# A helical minibinder against a GatB/YqeY domain-containing protein

The starting design is a 94-residue minibinder that lays its first and third helices against a helical face of its target, a GatB/YqeY domain-containing protein. All structures and outcomes described here are computed predictions, untested by experiment.

Target sequence: MSLKETIETELKNAMRAGDETRKTALRSIIAGIKLAAVEQRGTDLTDDDVQNIVRKEIKAQREALADAQKASRPDLVAQSEALIAVLETFLPKQLSRAEISAEAKAVMAEVGATGPADMGKVMKVLQPKVKGLADSKLVGDVVKELLAQK

Starting design: DDEDEDDFLDFVEDEIEDVPDDYLDDENVSDRLRRKIYRKFDDLFESKSKEAKKELRKLAKKKNKKLRRNFLENFAKIIVNEAYDIVEEEILEE

In silico complex, binder last:
Amino acid sequence: MSLKETIETELKNAMRAGDETRKTALRSIIAGIKLAAVEQRGTDLTDDDVQNIVRKEIKAQREALADAQKASRPDLVAQSEALIAVLETFLPKQLSRAEISAEAKAVMAEVGATGPADMGKVMKVLQPKVKGLADSKLVGDVVKELLAQK
Amino acid sequence: DDEDEDDFLDFVEDEIEDVPDDYLDDENVSDRLRRKIYRKFDDLFESKSKEAKKELRKLAKKKNKKLRRNFLENFAKIIVNEAYDIVEEEILEE
């Protein structure tokens, strides 16, 4: 069963259950799928394409979360957090900060990185290894922190 | 590439009308209710397809891909929400 079919089935289940958060999240993914099908002039989306649509929606929700925090709206913060949690269930398990740190340390040893000047050297090797498994900003922050420790 | 626009608009129309409707195959949905929902889908899709094609032709003349994508993104959200609102209102609130 494709990821698209899974999402469609889960929307059906969420509608029957009256699960408002899941309905909202799944409808947003389906709208993204429809847009992508128009842009590709077809409906043959791969699971990778659908995963990228989910990642774009998570990014939009994180921006909404940040705006809600700045506006001191805890109701909107909770809403965005709940939506992100649902959306993340359709992606491969994301690497923890500790797992990213372990990968970064291995790459630093591999390329001989010793300080902040080596940031680009480390990221060139590390980013392909963790692409799709971790937020690029988090990866960069971890590497920056590790390089500052020598 | 204005000559590709009519072919593009046909894909848009096809996607507007392509809504998952397997909810209507549920054994608890009567033939009368199914026909009512399909009539509501037809009304929704006919109106929205005309609006979309009109607007997309205007945006093609401006040759601004960002404006066209923004329109399509918002339009897809509207179509999905309104179609599933019909299903929810007719099937789940009975």
């Amino acid at each position: 069963m494709s990821l698209k079919e899974t999402i469609e089935t889960e929307l059906k289940n969420a509608m029957r259950a009256g699960d408002e958060t899941r309905k909202t999240a799944l409808r947003s993914i389906i709208a993204g799928i429809k847009l992508a099908a128009v842009e590709q002039r077809g409906t043959d989306l791969t699971d990778d394409d659908v995963q990228n649509i989910v990642r774009k929606e998570i990014k939009a929700q994180r921006e909404a979360l940040a705006d809600a925090q700045k506006a001191s709206r805890p109701d909107l913060v909770a809403q965005s957090e709940a939506l992100i949690a649902v959306l993340e269930t359709f992606l491969p398990k994301q690497l923890s900060r500790a797992e990213i740190s372990a990968e970064a340390k291995a790459v630093m040893a591999e390329v001989g990185a010793t300080g902040p000047a080596d940031m680009g050297k480390v990221m060139k090797v590390l980013q392909p290894k963790v692409k799709g498994l971790a937020d690029s900003k988090l990866v960069g922050d971890v590497v920056k922190e590790l390089l500052a420790q020598k | 590439d204005d000559e590709d626009e009519d072919d593009f608009l046909d894909f848009v129309e096809d996607e507007i009308e392509d809504v998952p409707d397997d909810y209507l195959d549920d054994e608890n949905v009567s033939d009368r209710l199914r026909r009512k929902i399909y009539r509501k889908f037809d009304d929704l899709f006919e109106s929205k397809s005309k609006e979309a094609k009109k607007e997309l032709r205007k945006l093609a003349k401006k040759k601004n891909k960002k404006l066209r994508r923004n329109f399509l993104e918002n339009f897809a959200k509207i179509i999905v929400n309104e179609a599933y609102d019909i299903v929810e209102e007719e099937i789940l609130e009975e």

On binder helix 1, Phe8, Phe11 and Val12 cover target Val38 and Arg41, while Tyr23 meets target Lys12 and Met15. Helix 3 runs from Arg69, paired with target Glu39, past Ala76 and Val80 on target Ala31, to Tyr84, Val87, Glu88 and Leu92 around target Met15.

Each candidate mutates the best design so far, called the template. Residues belong to the binder unless assigned to the target.

## The two contact helices

The first candidate carries Arg69Met and Ala76Glu, and its predicted recognition of the target is far poorer than the template's. Position 69 loses its salt bridge to target Glu39, position 76 leaves target Ala31 and Lys34, and the binder shifts. A carboxylate may be hard to accommodate in the close packing at 76, although neither mutation is tested alone.

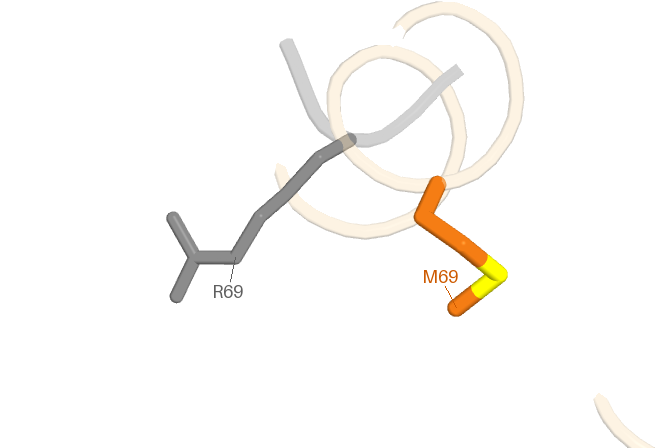
Arg69Met, with the old binder laid onto the new pose; old side chains are gray, new ones orange and target residues blue, though none is near enough to appear here. Here and below, any dashes link polar atoms that lie close in one sampled model; the discussion ignores those that don't recur across predictions.

With Glu15Ala, Val19Ile, Ala76Val and Glu88Gln applied, binding is predicted to be enhanced. Ala15 keeps its backbone hydrogen bond to target Lys34, and both it and Ile19 now pack against that lysine. Val76 spans target Ala31 and Leu35. Gln88 exchanges salt bridges to target Lys23 and Arg27 for hydrogen bonds and adds one to the target Met15 backbone, which an amide can donate and a carboxylate cannot. Any of these may contribute, and all four enter the template.

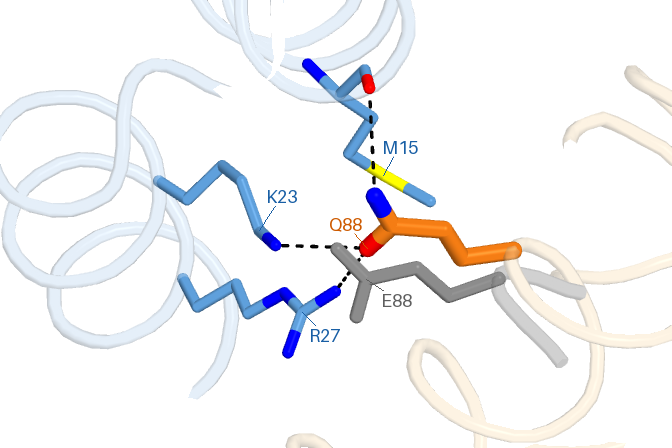
Glu88Gln beside target Met15, Lys23 and Arg27.

## Around target Met15 and Arg27

For Phe8Val, Tyr23Glu, Asn81Gln and Asp85Trp together, predicted affinity declines sharply. No reliable binding arrangement emerges, so new contacts cannot be assigned. The mutations remove two aromatic rings from the interface, along with an acid paired with target Arg27.

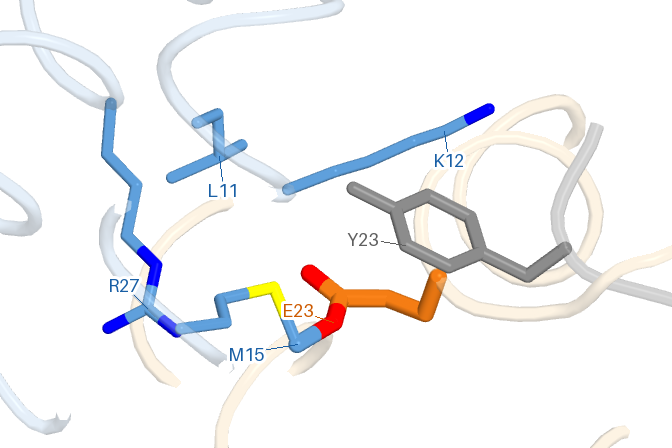
Tyr23Glu with target Leu11, Lys12, Met15 and Arg27.

Tyr84Phe and Leu92Val greatly reduce modelled engagement of the target. Phe84 retains the tyrosine's contacts with target Leu11, Met15, Arg27 and Ile30, whereas the shorter Val92 no longer reaches target Met15 or Arg16. Lost packing at 92 is a plausible cause, though the missing hydroxyl may also matter.

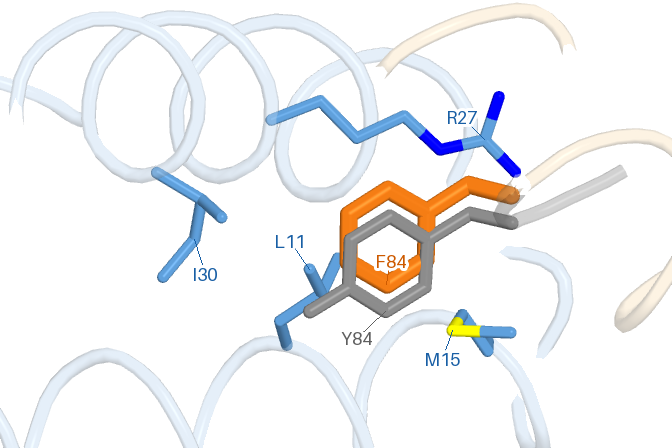
Tyr84Phe among target Leu11, Met15, Arg27 and Ile30.

The complex bearing Glu73Met and Tyr84Phe is expected to be looser than the template's. Met73 still touches target Leu35 but cannot form the glutamate's salt bridge to target Lys56. Phe84 again keeps its neighbours, yet its presence in both this candidate and the previous one leaves it under suspicion.

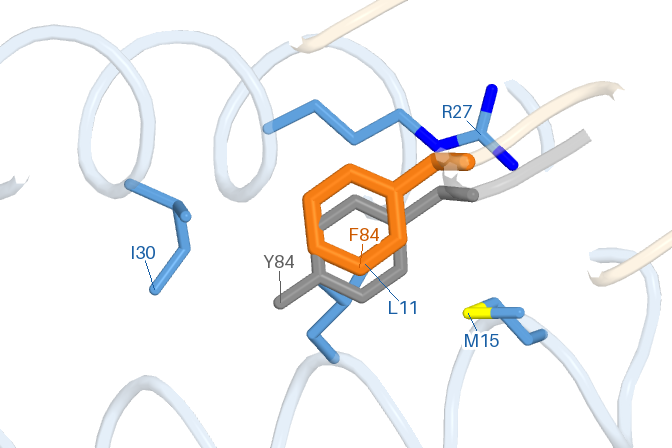
Tyr84Phe in this candidate, with target Leu11, Met15, Arg27 and Ile30.

## Along helix 3

In the candidate with Phe8Gln, Arg69Asp, Val80Ile and Asn81His, predicted recognition is far poorer. Ile80 and His81 touch more of the target, but Gln8 loses target Leu35, and Asp69 puts an acid where arginine paired with target Glu39. The added packing apparently fails to compensate, and may itself be unfavorable.

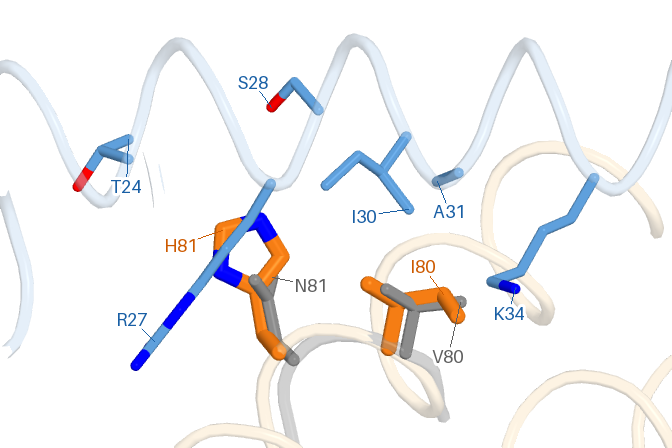
Val80Ile and Asn81His near target Thr24, Arg27, Ala31 and Lys34.

With Ala15Ile, Glu73Leu, Asn81Asp and Tyr84Ile, computed binding is much reduced. Asp81 gains a salt bridge to target Arg27, and Ile15 reaches target Val38. However, Leu73 forfeits the pairing with target Lys56, Ile84 loses target Ile30, and the backbone hydrogen bond at 15 disappears. A branched side chain probably fills the space at 84 less well than tyrosine.

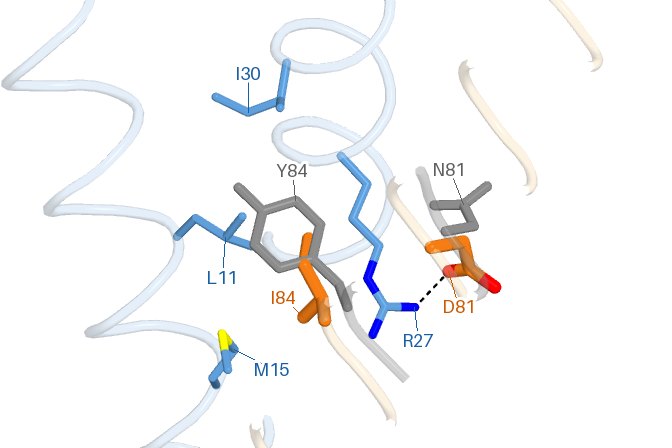
Tyr84Ile and Asn81Asp with target Leu11, Met15, Arg27 and Ile30.

For Glu73Pro, Val76Ile, Tyr84Met and Gln88Glu, predicted affinity declines. Ile76 moves off target Ala31, and Met84 loses target Met15. Glu88 recovers its salt bridges but lies near the like-charged target Glu20. Salt bridges from positions 69, 73 and 77 all vanish, perhaps because proline both removes a charge and distorts the helix.

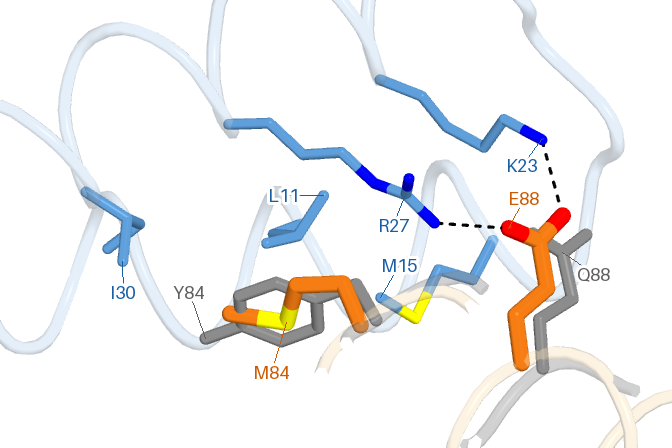
Gln88Glu and Tyr84Met with target Leu11, Met15, Lys23, Arg27 and Ile30.

## Helix 1 and its neighbours on helix 3

Tyr23Thr and Gln88Asp leave modelled engagement far below the template's. Thr23 touches target Met15 instead of target Lys12, and three salt bridges from helix 1 are lost. Asp88, like glutamate, pairs with target Lys23 and Arg27 but approaches target Glu20 and lacks glutamine's hydrogen bond to the target backbone.

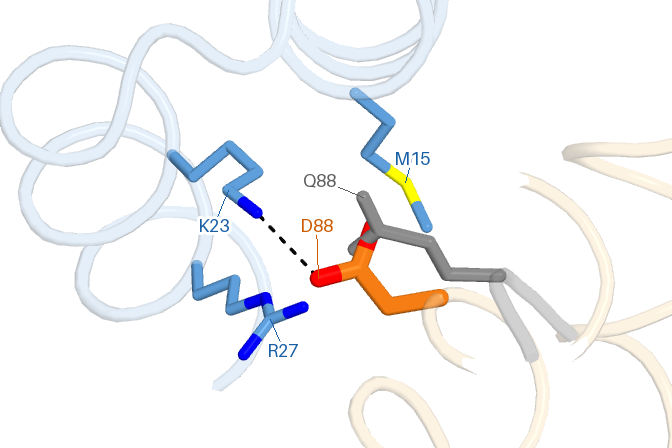
Gln88Asp beside target Met15, Lys23 and Arg27.

The complex bearing Tyr23Glu and Asn81Trp is expected to be far looser, and the binder cannot be placed with confidence. In the template, these positions rest on target Lys12 and Arg27, respectively. Both Tyr23Glu candidates lose a defined pose, suggesting that the ring matters, but both also alter position 81.

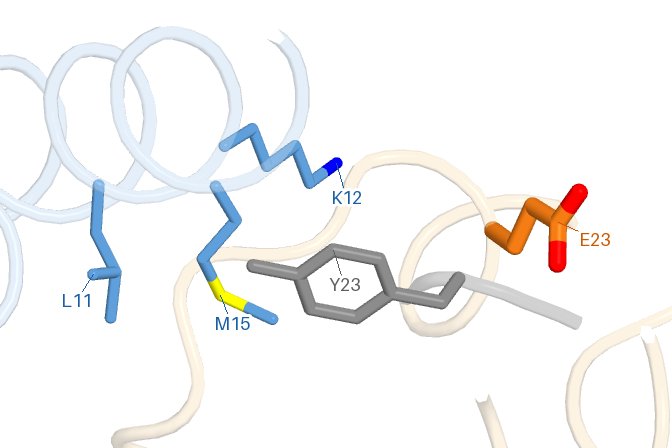
Tyr23Glu, laid onto the earlier design's pose, with target Leu11, Lys12 and Met15.

In the candidate with Ile19Val, Asp22Asn, Arg69Met and Leu92Asp, predicted recognition is much poorer. Asn22 gains a backbone hydrogen bond to target Lys12, but Val19 only grazes target Lys34, and Met69 offers target Glu39 a glancing contact in place of a salt bridge. Asp92 leaves target Met15 and Arg16, consistent with a need for leucine's nonpolar reach.

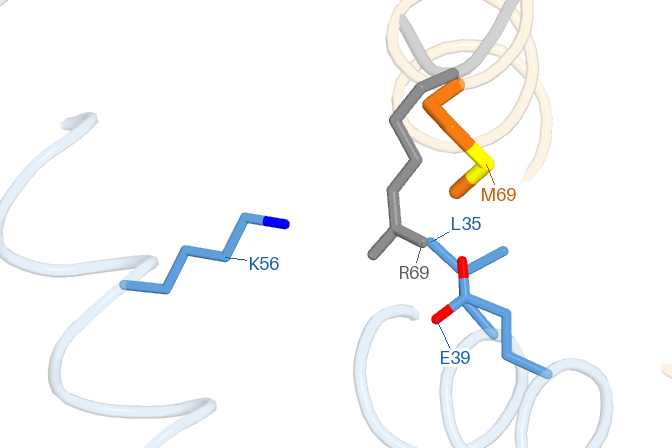
Arg69Met near target Leu35, Glu39 and Lys56.

With Asp18Trp, Lys77Leu, Tyr84Met and Gln88Phe, binding is predicted to fall steeply. The mutations remove the charges paired with target Lys34 and Glu57, the ring at 84 and the amide at 88. No dependable pose results, so these losses cannot be ranked.

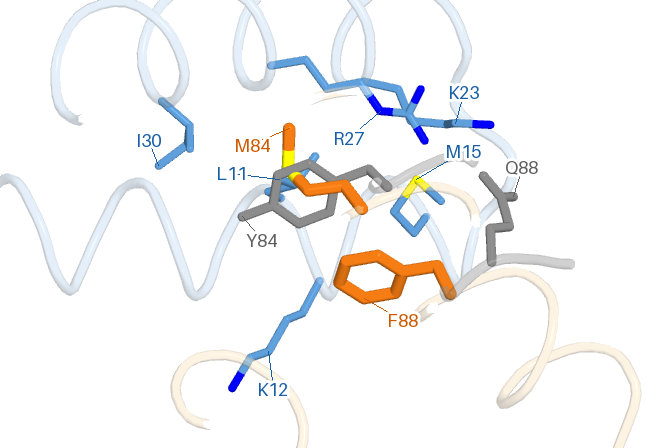
Tyr84Met and Gln88Phe with target Leu11, Met15, Lys23, Arg27 and Ile30.

## The flanks of the interface

For Phe11Leu and Asp85Glu, predicted affinity improves. Leu11 keeps target Val38 while releasing target Arg41, and Glu85 preserves the salt bridge to target Arg27, which now hydrogen-bonds to Asn81 instead of Gln88. The longer acid may pair more comfortably, but the contacts do not clearly explain the gain. Both mutations join the template.

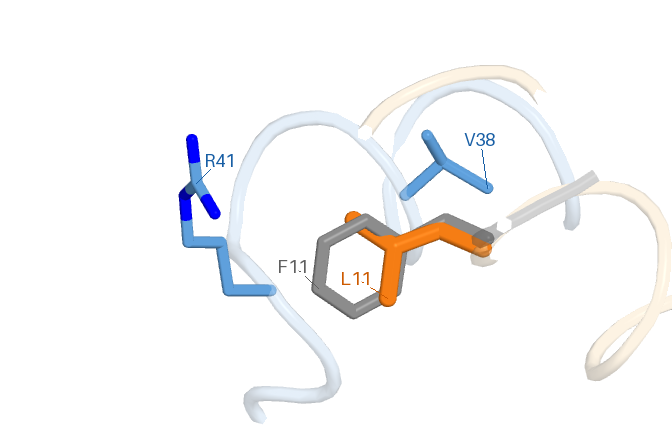
Phe11Leu beside target Val38 and Arg41.

Glu27Trp, Val76Arg, Asn81Tyr and Glu85Gln greatly reduce modelled engagement, leaving no trustworthy placement. The acids that paired with target Arg16 and Arg27 are gone. Arginine at 76, like glutamate earlier, probably suits the nonpolar surface of target Ala31 and Leu35 poorly.

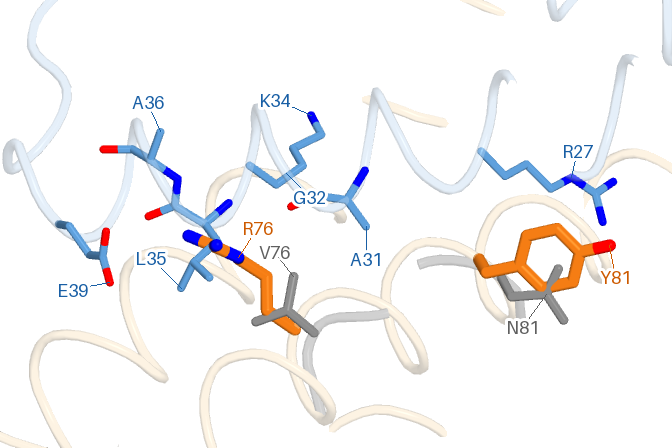
Val76Arg and Asn81Tyr, laid onto the earlier design's pose, near target Arg27, Ala31, Lys34 and Leu35.

The complex bearing Phe8Arg, Glu27Asp, Glu73Asn and Gln88Glu is expected to be looser. Arg8 merely brushes the target where phenylalanine covered its Leu35 and Val38. The shorter Asp27 misses target Arg16, and neutral Asn73 loses target Lys56. Glu88 again bridges to target Lys23 and Arg27, at the cost of the hydrogen bond to the target backbone.

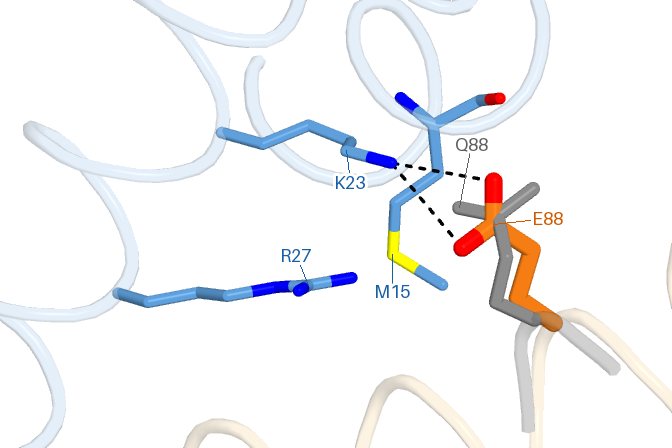
Gln88Glu beside target Met15, Lys23 and Arg27.

## The interface as a whole

The best design carries Phe11Leu, Glu15Ala, Val19Ile, Ala76Val, Asp85Glu and Glu88Gln. It is predicted to bind better than the starting design, with a confidently modelled interface.

Final design: DDEDEDDFLDLVEDAIEDIPDDYLDDENVSDRLRRKIYRKFDDLFESKSKEAKKELRKLAKKKNKKLRRNFLENFVKIIVNEAYEIVQEEILEE

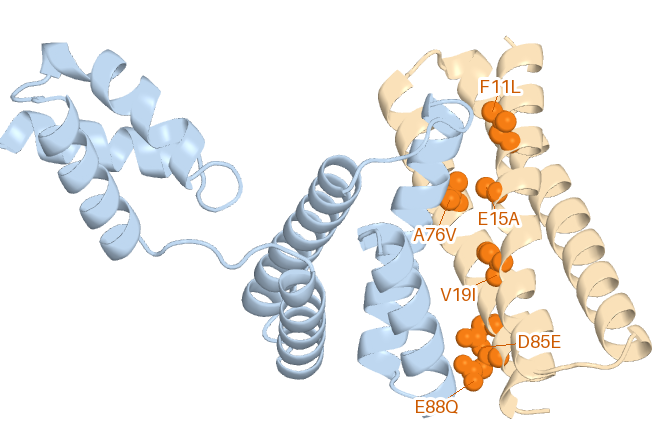
The final complex, with the target pale blue, the binder pale orange and side chains that differ from the start as orange spheres.

Because every candidate combines mutations, preferences at single positions remain inferences. The predictions favor nonpolar cover for two patches: Tyr23, Tyr84, Val87 and Leu92 around target Met15, and Phe8, Leu11, Ile19, Val76 and Val80 across target Ala31, Lys34, Leu35 and Val38.

Around these patches they favor complementary charges, with Arg69, Glu73 and Lys77 facing target Glu39, Lys56 and Glu57, and acids at 18, 26, 27 and 85 facing target Lys34, Lys12, Arg16 and Arg27. Position 88 appears to prefer a neutral amide despite its basic neighbours. The predictions argue against placing a charge at 76, shortening Leu92, replacing the aromatic residues at 8, 23 and 84, or giving up the salt bridges at 69 and 73.